# Notebook: redesigning a nanobody against primosomal replication protein N

Target, primosomal replication protein N from Betaproteobacteria (possibly one domain of it): MNNRLQLSAVVIARDSLRYTPAGIAAVEFELEHRSTQTEADAARLVQLNLQAISFGAVALQVMALPLGAPSGEPGQQIQFEGFLAPARKGARLSVFHVTAVLGEPAAS

Starting binder, a nanobody: DVQLVESGGGLVQAGGSLRVSCAASGRTFDVLRMGWFRQAPGKEREFVAAILWSFELMYYADSVKGRFTISRDSAKNTVYLQMNSLKPEDTAVYYCAALTSSPVPGYYLAKNYDYWGQGTQVTVSS

The predicted pose of the binder on its target:
Amino acid sequence: MNNRLQLSAVVIARDSLRYTPAGIAAVEFELEHRSTQTEADAARLVQLNLQAISFGAVALQVMALPLGAPSGEPGQQIQFEGFLAPARKGARLSVFHVTAVLGEPAAS
Amino acid sequence: DVQLVESGGGLVQAGGSLRVSCAASGRTFDVLRMGWFRQAPGKEREFVAAILWSFELMYYADSVKGRFTISRDSAKNTVYLQMNSLKPEDTAVYYCAALTSSPVPGYYLAKNYDYWGQGTQVTVSS
């Protein structure tokens, strides 16, 4: 069953790096996405703030990313990949579990 | 709605230990992070410790690292603060706090917590 989300976003806030009881690196962070989408032949401006968490090597990658302004400019967004899960078993709020940092397109 | 009830406060000698508890009730599945803050007379409320419920990511103020331990019991929806090597400077009312809305970064900021307990007094005598 697929649960795969890709999102271009700026990291606008990040807590300090921590470790789970099993010793796995972890970081909580906040993403801001801005875009224009087409839906039912109409343009829609989208600004989205999303709670995210990463573990292991990806958490270390996230810690190395620049912090952006909350209003993030186009072209400053980085591609993230992961899955959505409840913030806690039974919670209504979802958190984006980022499992890969895909980066920016290469300049040609 | 979430209700928080602290317990376990009291009087203890310097160098001693004490464990305070915070039981959450109500819409407990909405509780994403729980924290402990404290306030001494004439001082501002300060951060002590926090735990992210799902992954047990634990955070401590520098003044308590190595002495205090936060933990949780998922079956009871309860967090604990084990306080060891207590000093007179630890004397305060200890407040439990819960975050139920967006789990934003900033675990040390009281303004990021939605619900608060009534507090439990901890007094450390010399």

Residues are numbered sequentially along each chain, not by an antibody scheme. The target takes part in restarting stalled DNA replication in bacteria.

The site combines several surfaces. Strands supply a hydrophobic patch, I53 and F55, with H97 beside it. Acidic D15, E28 and E30 lie near basic R18. A loop from A87 to L93 adds more positive charge through R88, K89 and R92. The binder reaches this surface with its three variable loops, CDR1, CDR2 and CDR3.

Structures and binding outcomes alike are model outputs here, not measured values, and whether any of these designs really binds is unknown. Each round starts from the reference, the best-ranked design so far.

## Round 1: R33T, F55I, S101T

In the starting design, R33 in CDR1 forms salt bridges with target D15 and E28. F55 in CDR2 packs against I53, F55 and H97 of the target, while S101 in CDR3 only grazes L93. The three mutations are made together.

Annotation for R33T, F55I and S101T combined: strongly affinity-reducing, by prediction. The reference stays. The model gives no trustworthy placement for the variant, so its new contacts cannot be read. Threonine's lack of charge at 33 may contribute, but the three effects cannot be separated.

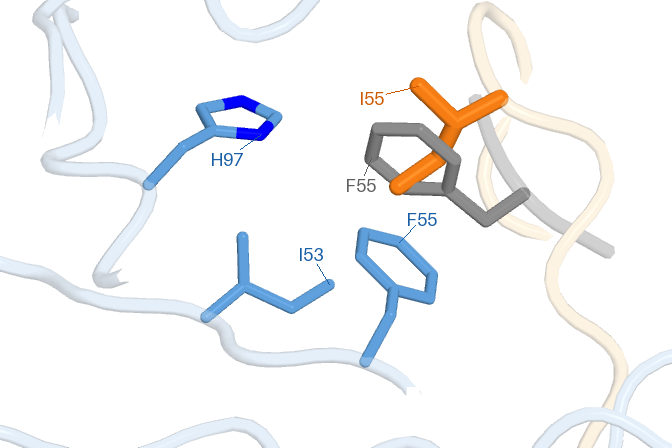
Close-up of F55I with target I53, F55 and H97; the old side chain is gray, the new one orange and the target's residues blue. Here and below, any dashes link polar atoms that lie close in one sampled model; the text follows the consensus of the predictions, so the two can differ.

## Round 2: F55Y

Binder F55 sits in CDR2, its ring against target I53, F55 and H97. The mutation keeps the ring and adds a hydroxyl.

Relative to the reference, F55Y is predicted to favor complex formation with the target, and it becomes the new reference. Y55 keeps all three packing contacts and gains a hydrogen bond to H97. That added polar contact is a likely reason, even though R33 loses its salt bridge with D15 and keeps only the one with E28.

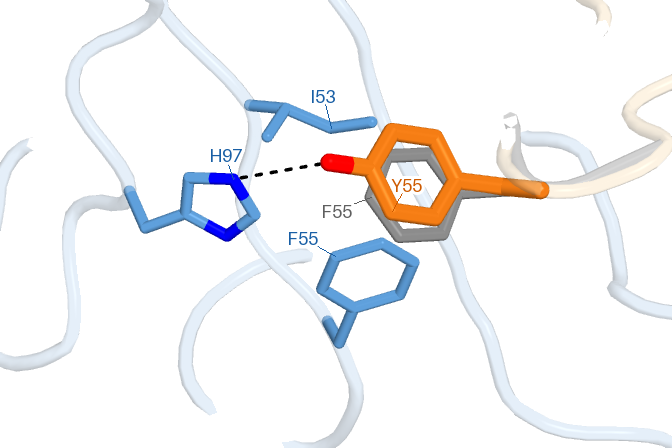
Close-up of F55Y with target I53, F55 and H97.

## Round 3: V104L

V104 in CDR3 packs on target A13, R14, E28 and F29. Leucine is also hydrophobic, but larger.

For the V104L variant, the predicted strength of binding shrinks, and the reference stays. L104 still packs on E28 and F29 and now reaches Q51, but it gives up A13 and R14. The larger side chain may fit less well beside its present neighbors.

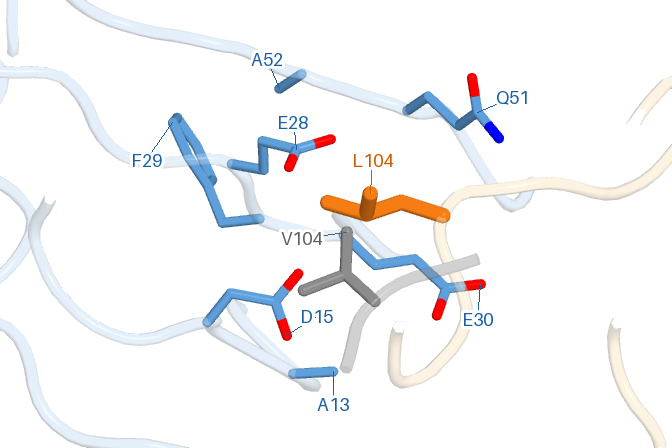
Close-up of V104L with target A13, D15, E28, F29, E30, Q51 and A52.

## Round 4: R33F

R33 in CDR1 holds a salt bridge with target E28. Phenylalanine replaces its charge with an aromatic ring.

Should R33F be made, recognition of the target is expected to deteriorate badly. The reference stays. No dependable pose emerges, so the new contacts remain unknown. The likely reason is the loss of positive charge facing an acidic residue, which a ring cannot replace.

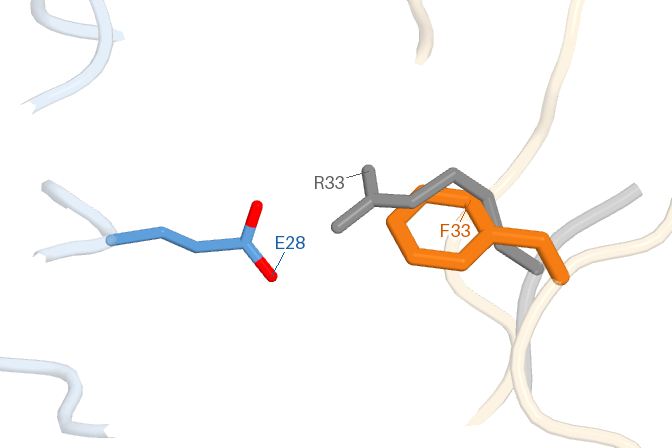
Close-up of R33F with target E28.

## Round 5: L32I, S54E, P105T

L32 in CDR1 packs on target A87. S54 in CDR2 uses its side chain to hydrogen-bond the backbone of A87, and P105 in CDR3 lightly touches A13 and R14.

Annotation for L32I, S54E and P105T combined: affinity-enhancing, by prediction. All three carry forward in the new reference. I32 stays on A87, E54 now packs on R88, and T105 keeps a light contact with A13. Placing a negative side chain against a positive one is a plausible benefit, but nothing here isolates it from the other two mutations.

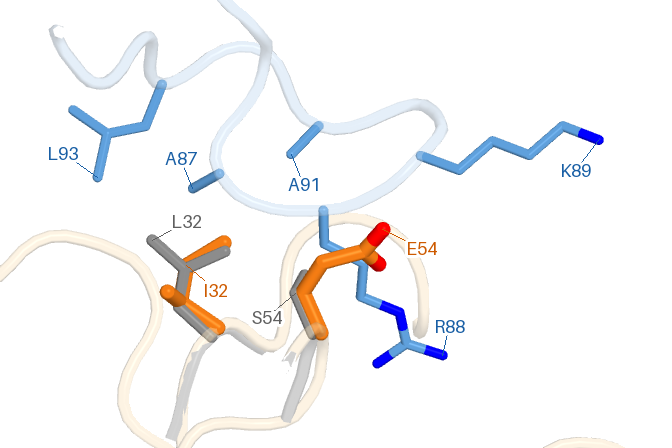
Close-up of L32I and S54E with target A87, R88, K89, A91 and L93.

## Round 6: V31L, E56A, Y59L

V31 in CDR1 makes a backbone hydrogen bond to target R88. In CDR2, E56 packs on P21, and Y59 packs on R18 while hydrogen-bonding E28.

Relative to the reference, the V31L, E56A and Y59L combination is predicted to disfavor complex formation strongly. The reference stays. L31 keeps the backbone bond and A56 still meets P21, but L59 retains only the R18 packing. Y55 also loses its packing on H97, and Y107 its hydrogen bonds to D15 and R18. Leucine cannot replace tyrosine's polar contact with E28, which may be part of the cost.

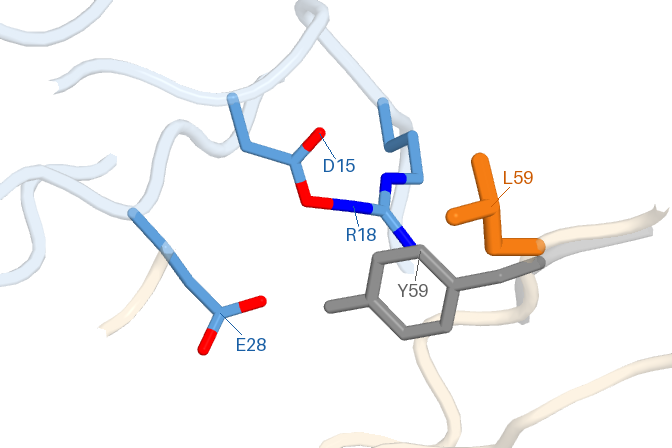
Close-up of Y59L with target D15, R18 and E28.

## Round 7: D30L, Y55I

D30 in CDR1 lies at the edge of target A91 and R92. Y55 in CDR2 packs on I53, F55 and H97 and hydrogen-bonds H97.

For the D30L and Y55I variant, the predicted strength of binding shrinks greatly, leaving the reference in place. I55 packs only on F55, L30 only skims R92, and Y107 loses its hydrogen bond to R18. Isoleucine has neither ring nor hydroxyl, a likely contributor, though D30L is changed as well.

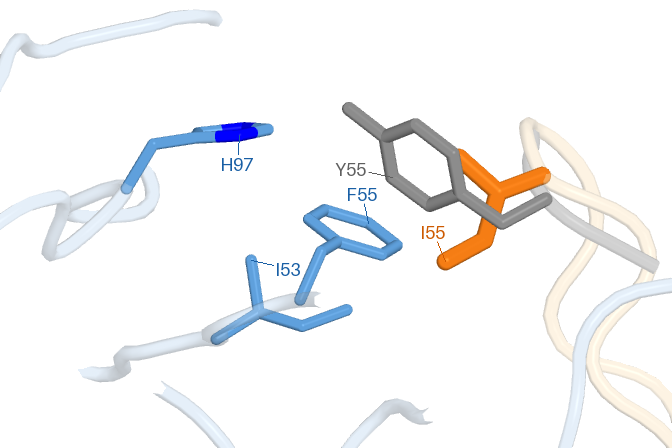
Close-up of Y55I with target I53, F55 and H97.

## Round 8: V31A, E54V, L57I

V31 supplies its backbone hydrogen bond to target R88 from CDR1. In CDR2, E54 packs on R88 and L57 on T20 and A26.

Should V31A, E54V and L57I be made together, recognition of the target is expected to deteriorate badly. The reference stays. A31 keeps its backbone bond and V54 still packs on R88, now without negative charge. I57 trades T20 for R18, and Y107 loses its hydrogen bond to D15. Losing the charge opposite R88 may matter, but the contributions are inseparable.

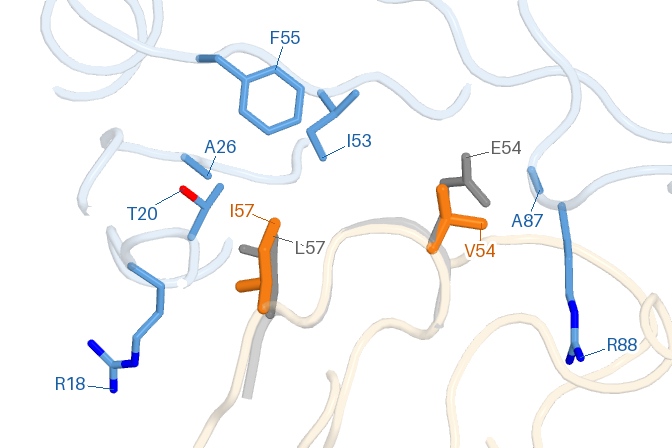
Close-up of L57I and E54V with target R18, T20, A26, I53, F55, A87 and R88.

## Round 9: P103T

P103 in CDR3 only lightly touches target Q51. Threonine brings a small polar side chain.

Annotation for P103T: affinity-neutral, by prediction. The reference stays. T103 packs on Q51 and L93, T105 packs on D15 and F29, and the backbone of G106 hydrogen-bonds D15. Against this, V104 loses E28, and Y107 loses hydrogen bonds to D15 and R18. The gains and losses may roughly cancel.

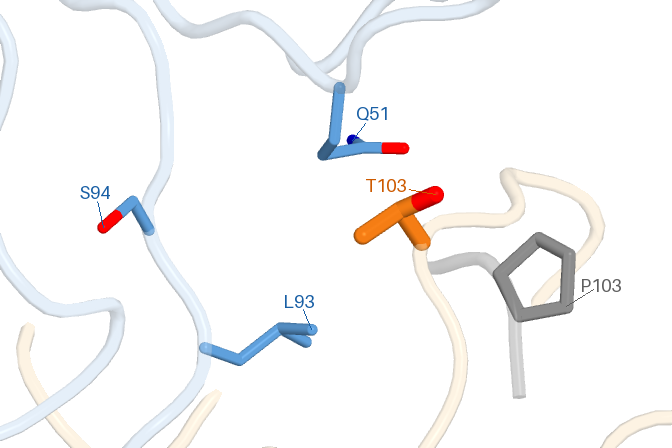
Close-up of P103T with target Q51, L93 and S94.

## Round 10: Y107R

Y107 in CDR3 packs on target D15 and hydrogen-bonds both D15 and R18. Arginine replaces the ring with a positive charge.

Relative to the reference, Y107R is predicted to leave complex formation with the target about unaffected, and the reference stays. R107 forms a salt bridge with D15 but sits near the like charge of R18. One attraction and one repulsion may offset each other.

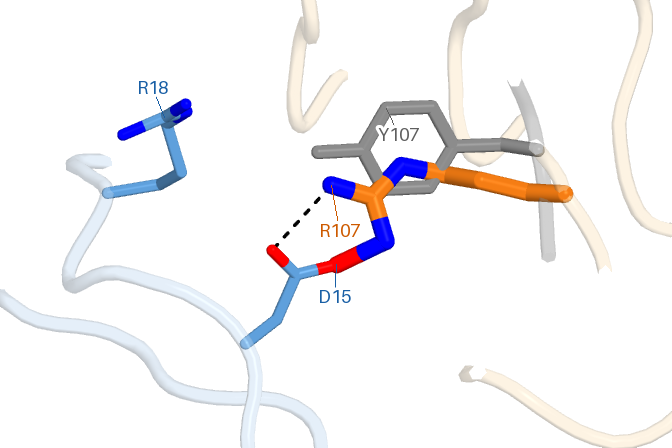
Close-up of Y107R with target D15 and R18.

## Round 11: D30N, Y55V

D30 in CDR1 makes slight contact with target A91 and R92. Y55 in CDR2 packs on I53, F55 and H97, with a hydrogen bond to H97.

For the D30N and Y55V variant, the predicted strength of binding shrinks. The reference stays. N30 keeps the same slight contacts, while V55 retains only F55. The smaller side chain without a ring is the likelier cause, though the paired mutations leave this unproven.

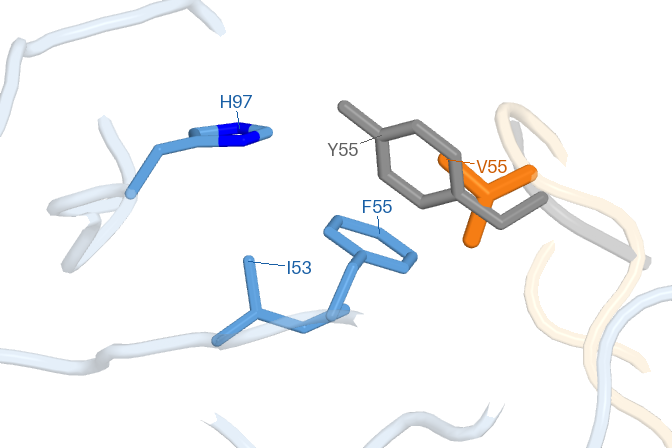
Close-up of Y55V with target I53, F55 and H97.

## Round 12: E54D, T105H

E54 in CDR2 packs on target R88, and T105 in CDR3 lightly touches A13.

Should E54D and T105H be made, recognition of the target is expected to deteriorate. The reference stays. D54 has only weak contact with A87 and R88. H105 packs on A13 and P103 gains Q51, but Y107 loses its hydrogen bonds to D15 and R18. Aspartate's shorter side chain may reach R88 less well, though the effect of histidine cannot be separated.

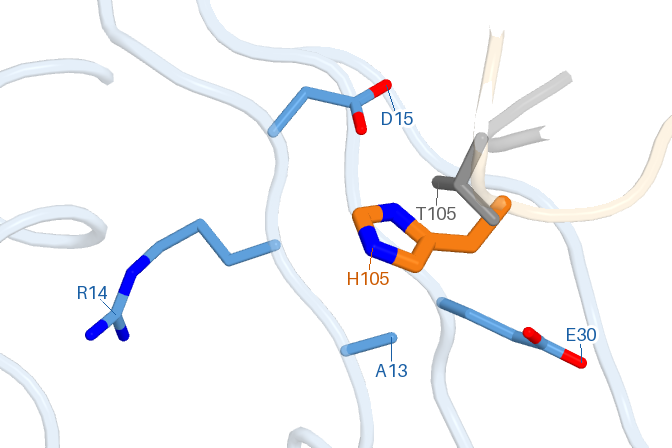
Close-up of T105H with target A13, R14, D15 and E30.

## Round 13: V104L

This mutation returns on a changed background: I32, E54, Y55 and T105 are now in place. V104 in CDR3 packs on target E28 and Q51.

Annotation for V104L: affinity-enhancing, by prediction. It becomes part of the new reference. L104 forms a backbone hydrogen bond to Q51 and packs on Q51 and L93. T105 gains D15 and F29, and G106 gains a backbone hydrogen bond to D15, while Y107 loses its own. The larger hydrophobic side chain may suit this altered setting better than the one in round 3, but no trial shows which background change matters.

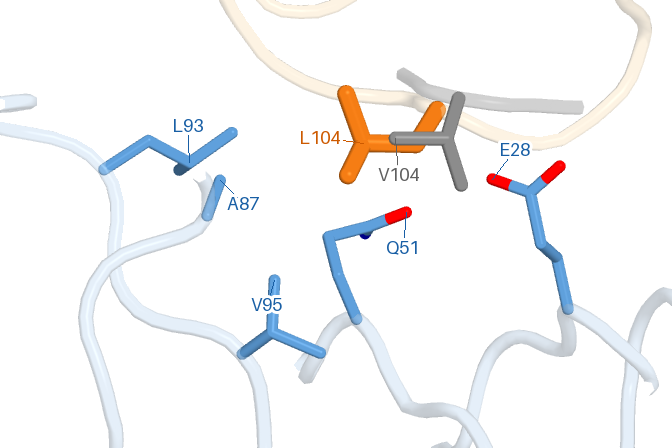
Close-up of V104L with target E28, Q51, A87, L93 and V95.

## Round 14: R27V

R27 in CDR1 lies close to target R92, a pairing of like charges. Valine removes the binder's charge.

Relative to the reference, R27V is predicted to disfavor complex formation with the target, and the reference stays. V27 has no lasting contact with the target. Relieving repulsion might have been expected to help, so the contacts do not explain this result.

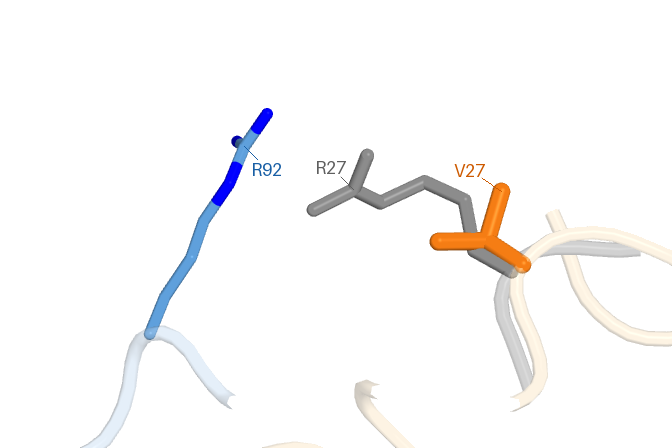
Close-up of R27V with target R92.

## Round 15: V31A

V31 in CDR1 makes a backbone hydrogen bond to target R88. Alanine is smaller, and here it is tested alone.

For the V31A variant, the predicted strength of binding shrinks greatly. The reference stays. A31 keeps the backbone bond, but F29 no longer packs on G90, and D30 loses its side-chain hydrogen bond to the backbone of R92. Valine's bulk may help keep CDR1 in position.

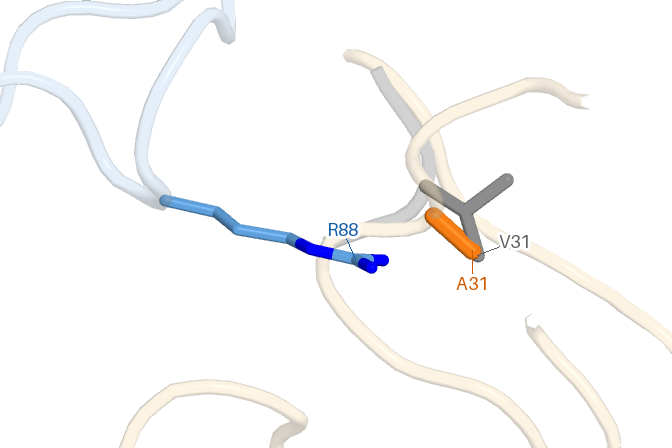
Close-up of V31A with target R88.

## Round 16: L52I, Y55M, Y107F

In CDR2, L52 packs on target E28, and Y55 packs on I53, F55 and H97 while hydrogen-bonding H97. Y107 in CDR3 packs on D15.

Should L52I, Y55M and Y107F be made together, recognition of the target is expected to deteriorate badly. The reference stays. I52 and F107 keep their contacts, whereas M55 holds only F55. Losing the ring and hydroxyl at 55 is a plausible cause, but not an isolated one.

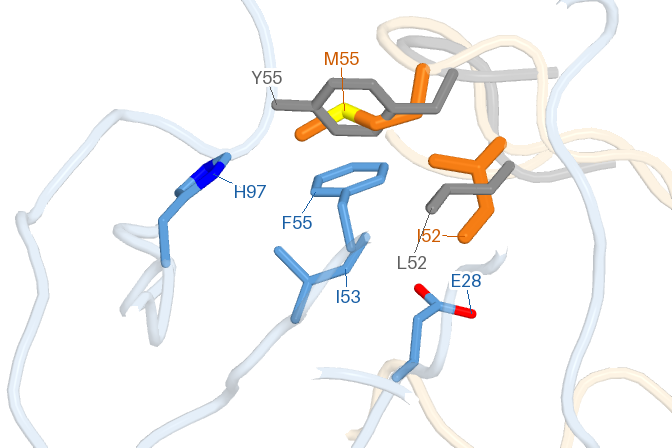
Close-up of Y55M and L52I with target E28, I53, F55 and H97.

## Round 17: F29S, R33K

F29 in CDR1 packs on target G90, and R33 forms a salt bridge with E28. One mutation swaps a ring for a small polar group; the other preserves positive charge.

Annotation for F29S and R33K combined: affinity-enhancing, by prediction. Both enter the new reference. S29 still packs on G90 and adds a side-chain hydrogen bond to its backbone. K33 bridges both D15 and E28. These added polar contacts may help, with credit shared between the two.

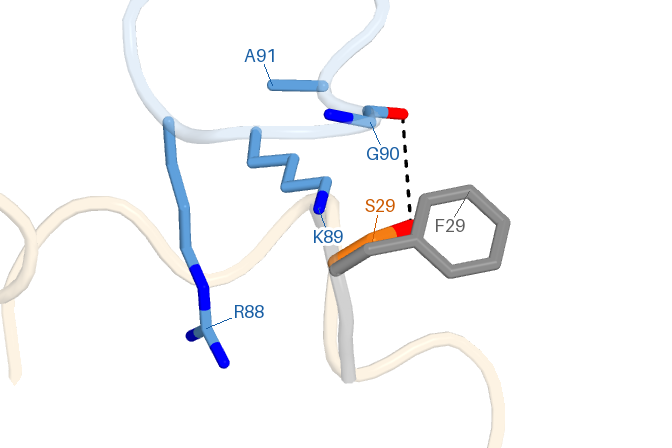
Close-up of F29S with target R88, K89, G90 and A91.

## Round 18: L57F

L57 in CDR2 packs on target R18, T20 and A26. Phenylalanine is bulkier and aromatic.

Relative to the reference, L57F is predicted to disfavor complex formation with the target. The reference stays. F57 keeps all three contacts, M58 gains a backbone hydrogen bond to R18, and T105 packs on E28. However, Y55 loses both contacts with H97, and E56 loses P21. The extra bulk may disturb its neighbors.

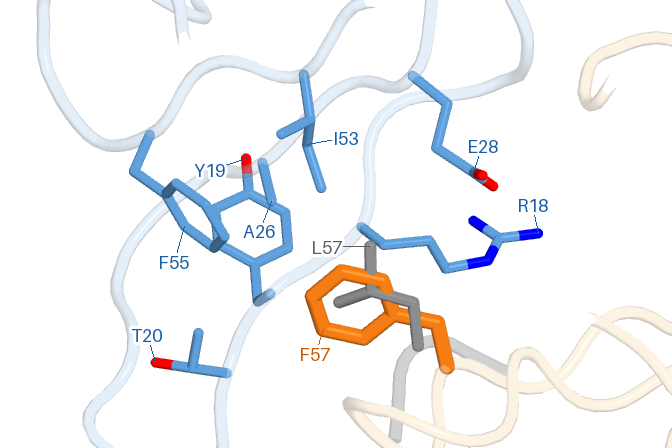
Close-up of L57F with target R18, Y19, T20, A26, E28, I53 and F55.

## Round 19: W53Q, G106N

W53 in CDR2 packs on target R88. G106 in CDR3 makes a backbone hydrogen bond to D15.

For the W53Q and G106N variant, the predicted strength of binding shrinks, and the reference stays. Q53 still packs on R88 and N106 keeps the backbone bond. Framework N77 loses its hydrogen bond to R88, while framework R72 comes near that like charge. Losing tryptophan's broad ring may weaken the packing, but G106N could also contribute.

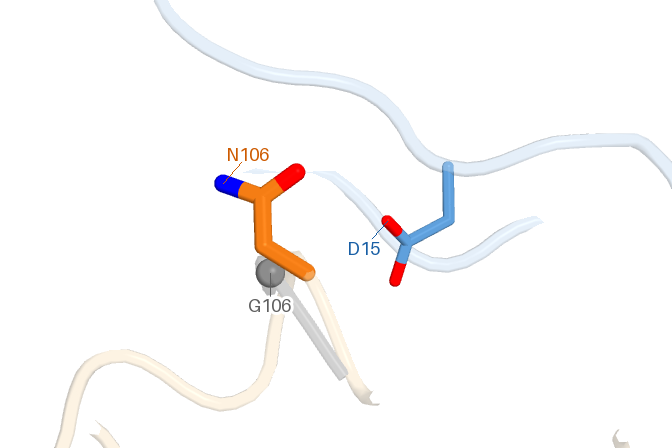
Close-up of G106N with target D15.

## The final reference

Final design: DVQLVESGGGLVQAGGSLRVSCAASGRTSDVIKMGWFRQAPGKEREFVAAILWEYELMYYADSVKGRFTISRDSAKNTVYLQMNSLKPEDTAVYYCAALTSSPLTGYYLAKNYDYWGQGTQVTVSS

The best design overall is the reference set in round 17. It carries F29S, L32I, R33K, S54E, F55Y, V104L and P105T, and is predicted to bind far better than the start. The model is confident in its interface.

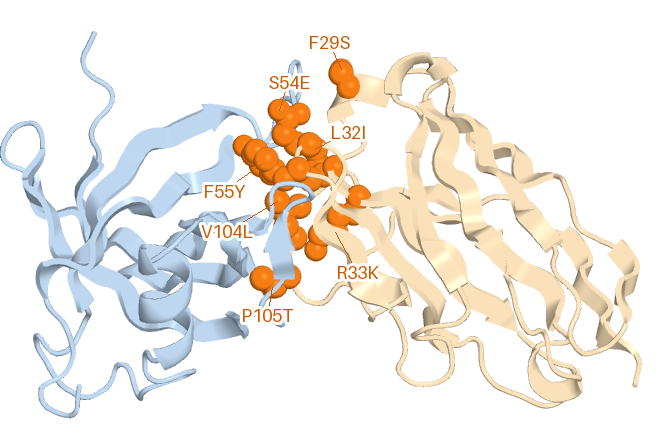
The whole final complex, with the target pale blue, the binder pale orange, and the side chains that differ from the start shown as orange spheres.

## What this target wants from a binder

The predictions favor tyrosine at binder position 55, where it meets I53, F55 and H97. Phenylalanine ranks lower, and every variant with isoleucine, valine or methionine there also falls, though always alongside other mutations. Position 33 needs positive charge facing D15 and E28: phenylalanine alone is strongly unfavorable, while lysine appears in the best design.

Keep valine at 31, since alanine alone is costly even with the backbone bond intact. Keep leucine at 57, where phenylalanine disturbs nearby contacts. Keep R27 too, although its benefit remains unexplained. Near R88, glutamate at 54 and tryptophan at 53 look suitable, but their effects were never isolated. The same caution applies to serine at 29, and to tyrosine at 59 with its bond to E28.

CDR3 depends more on context. Leucine at 104 is favored only on the later background, with threonine at 105. Positions 103 and 107 tolerate the single changes P103T and Y107R. Above all, the predictions advise against giving up the ring at 55 or the positive charge at 33, and against judging a mutation apart from its neighbors.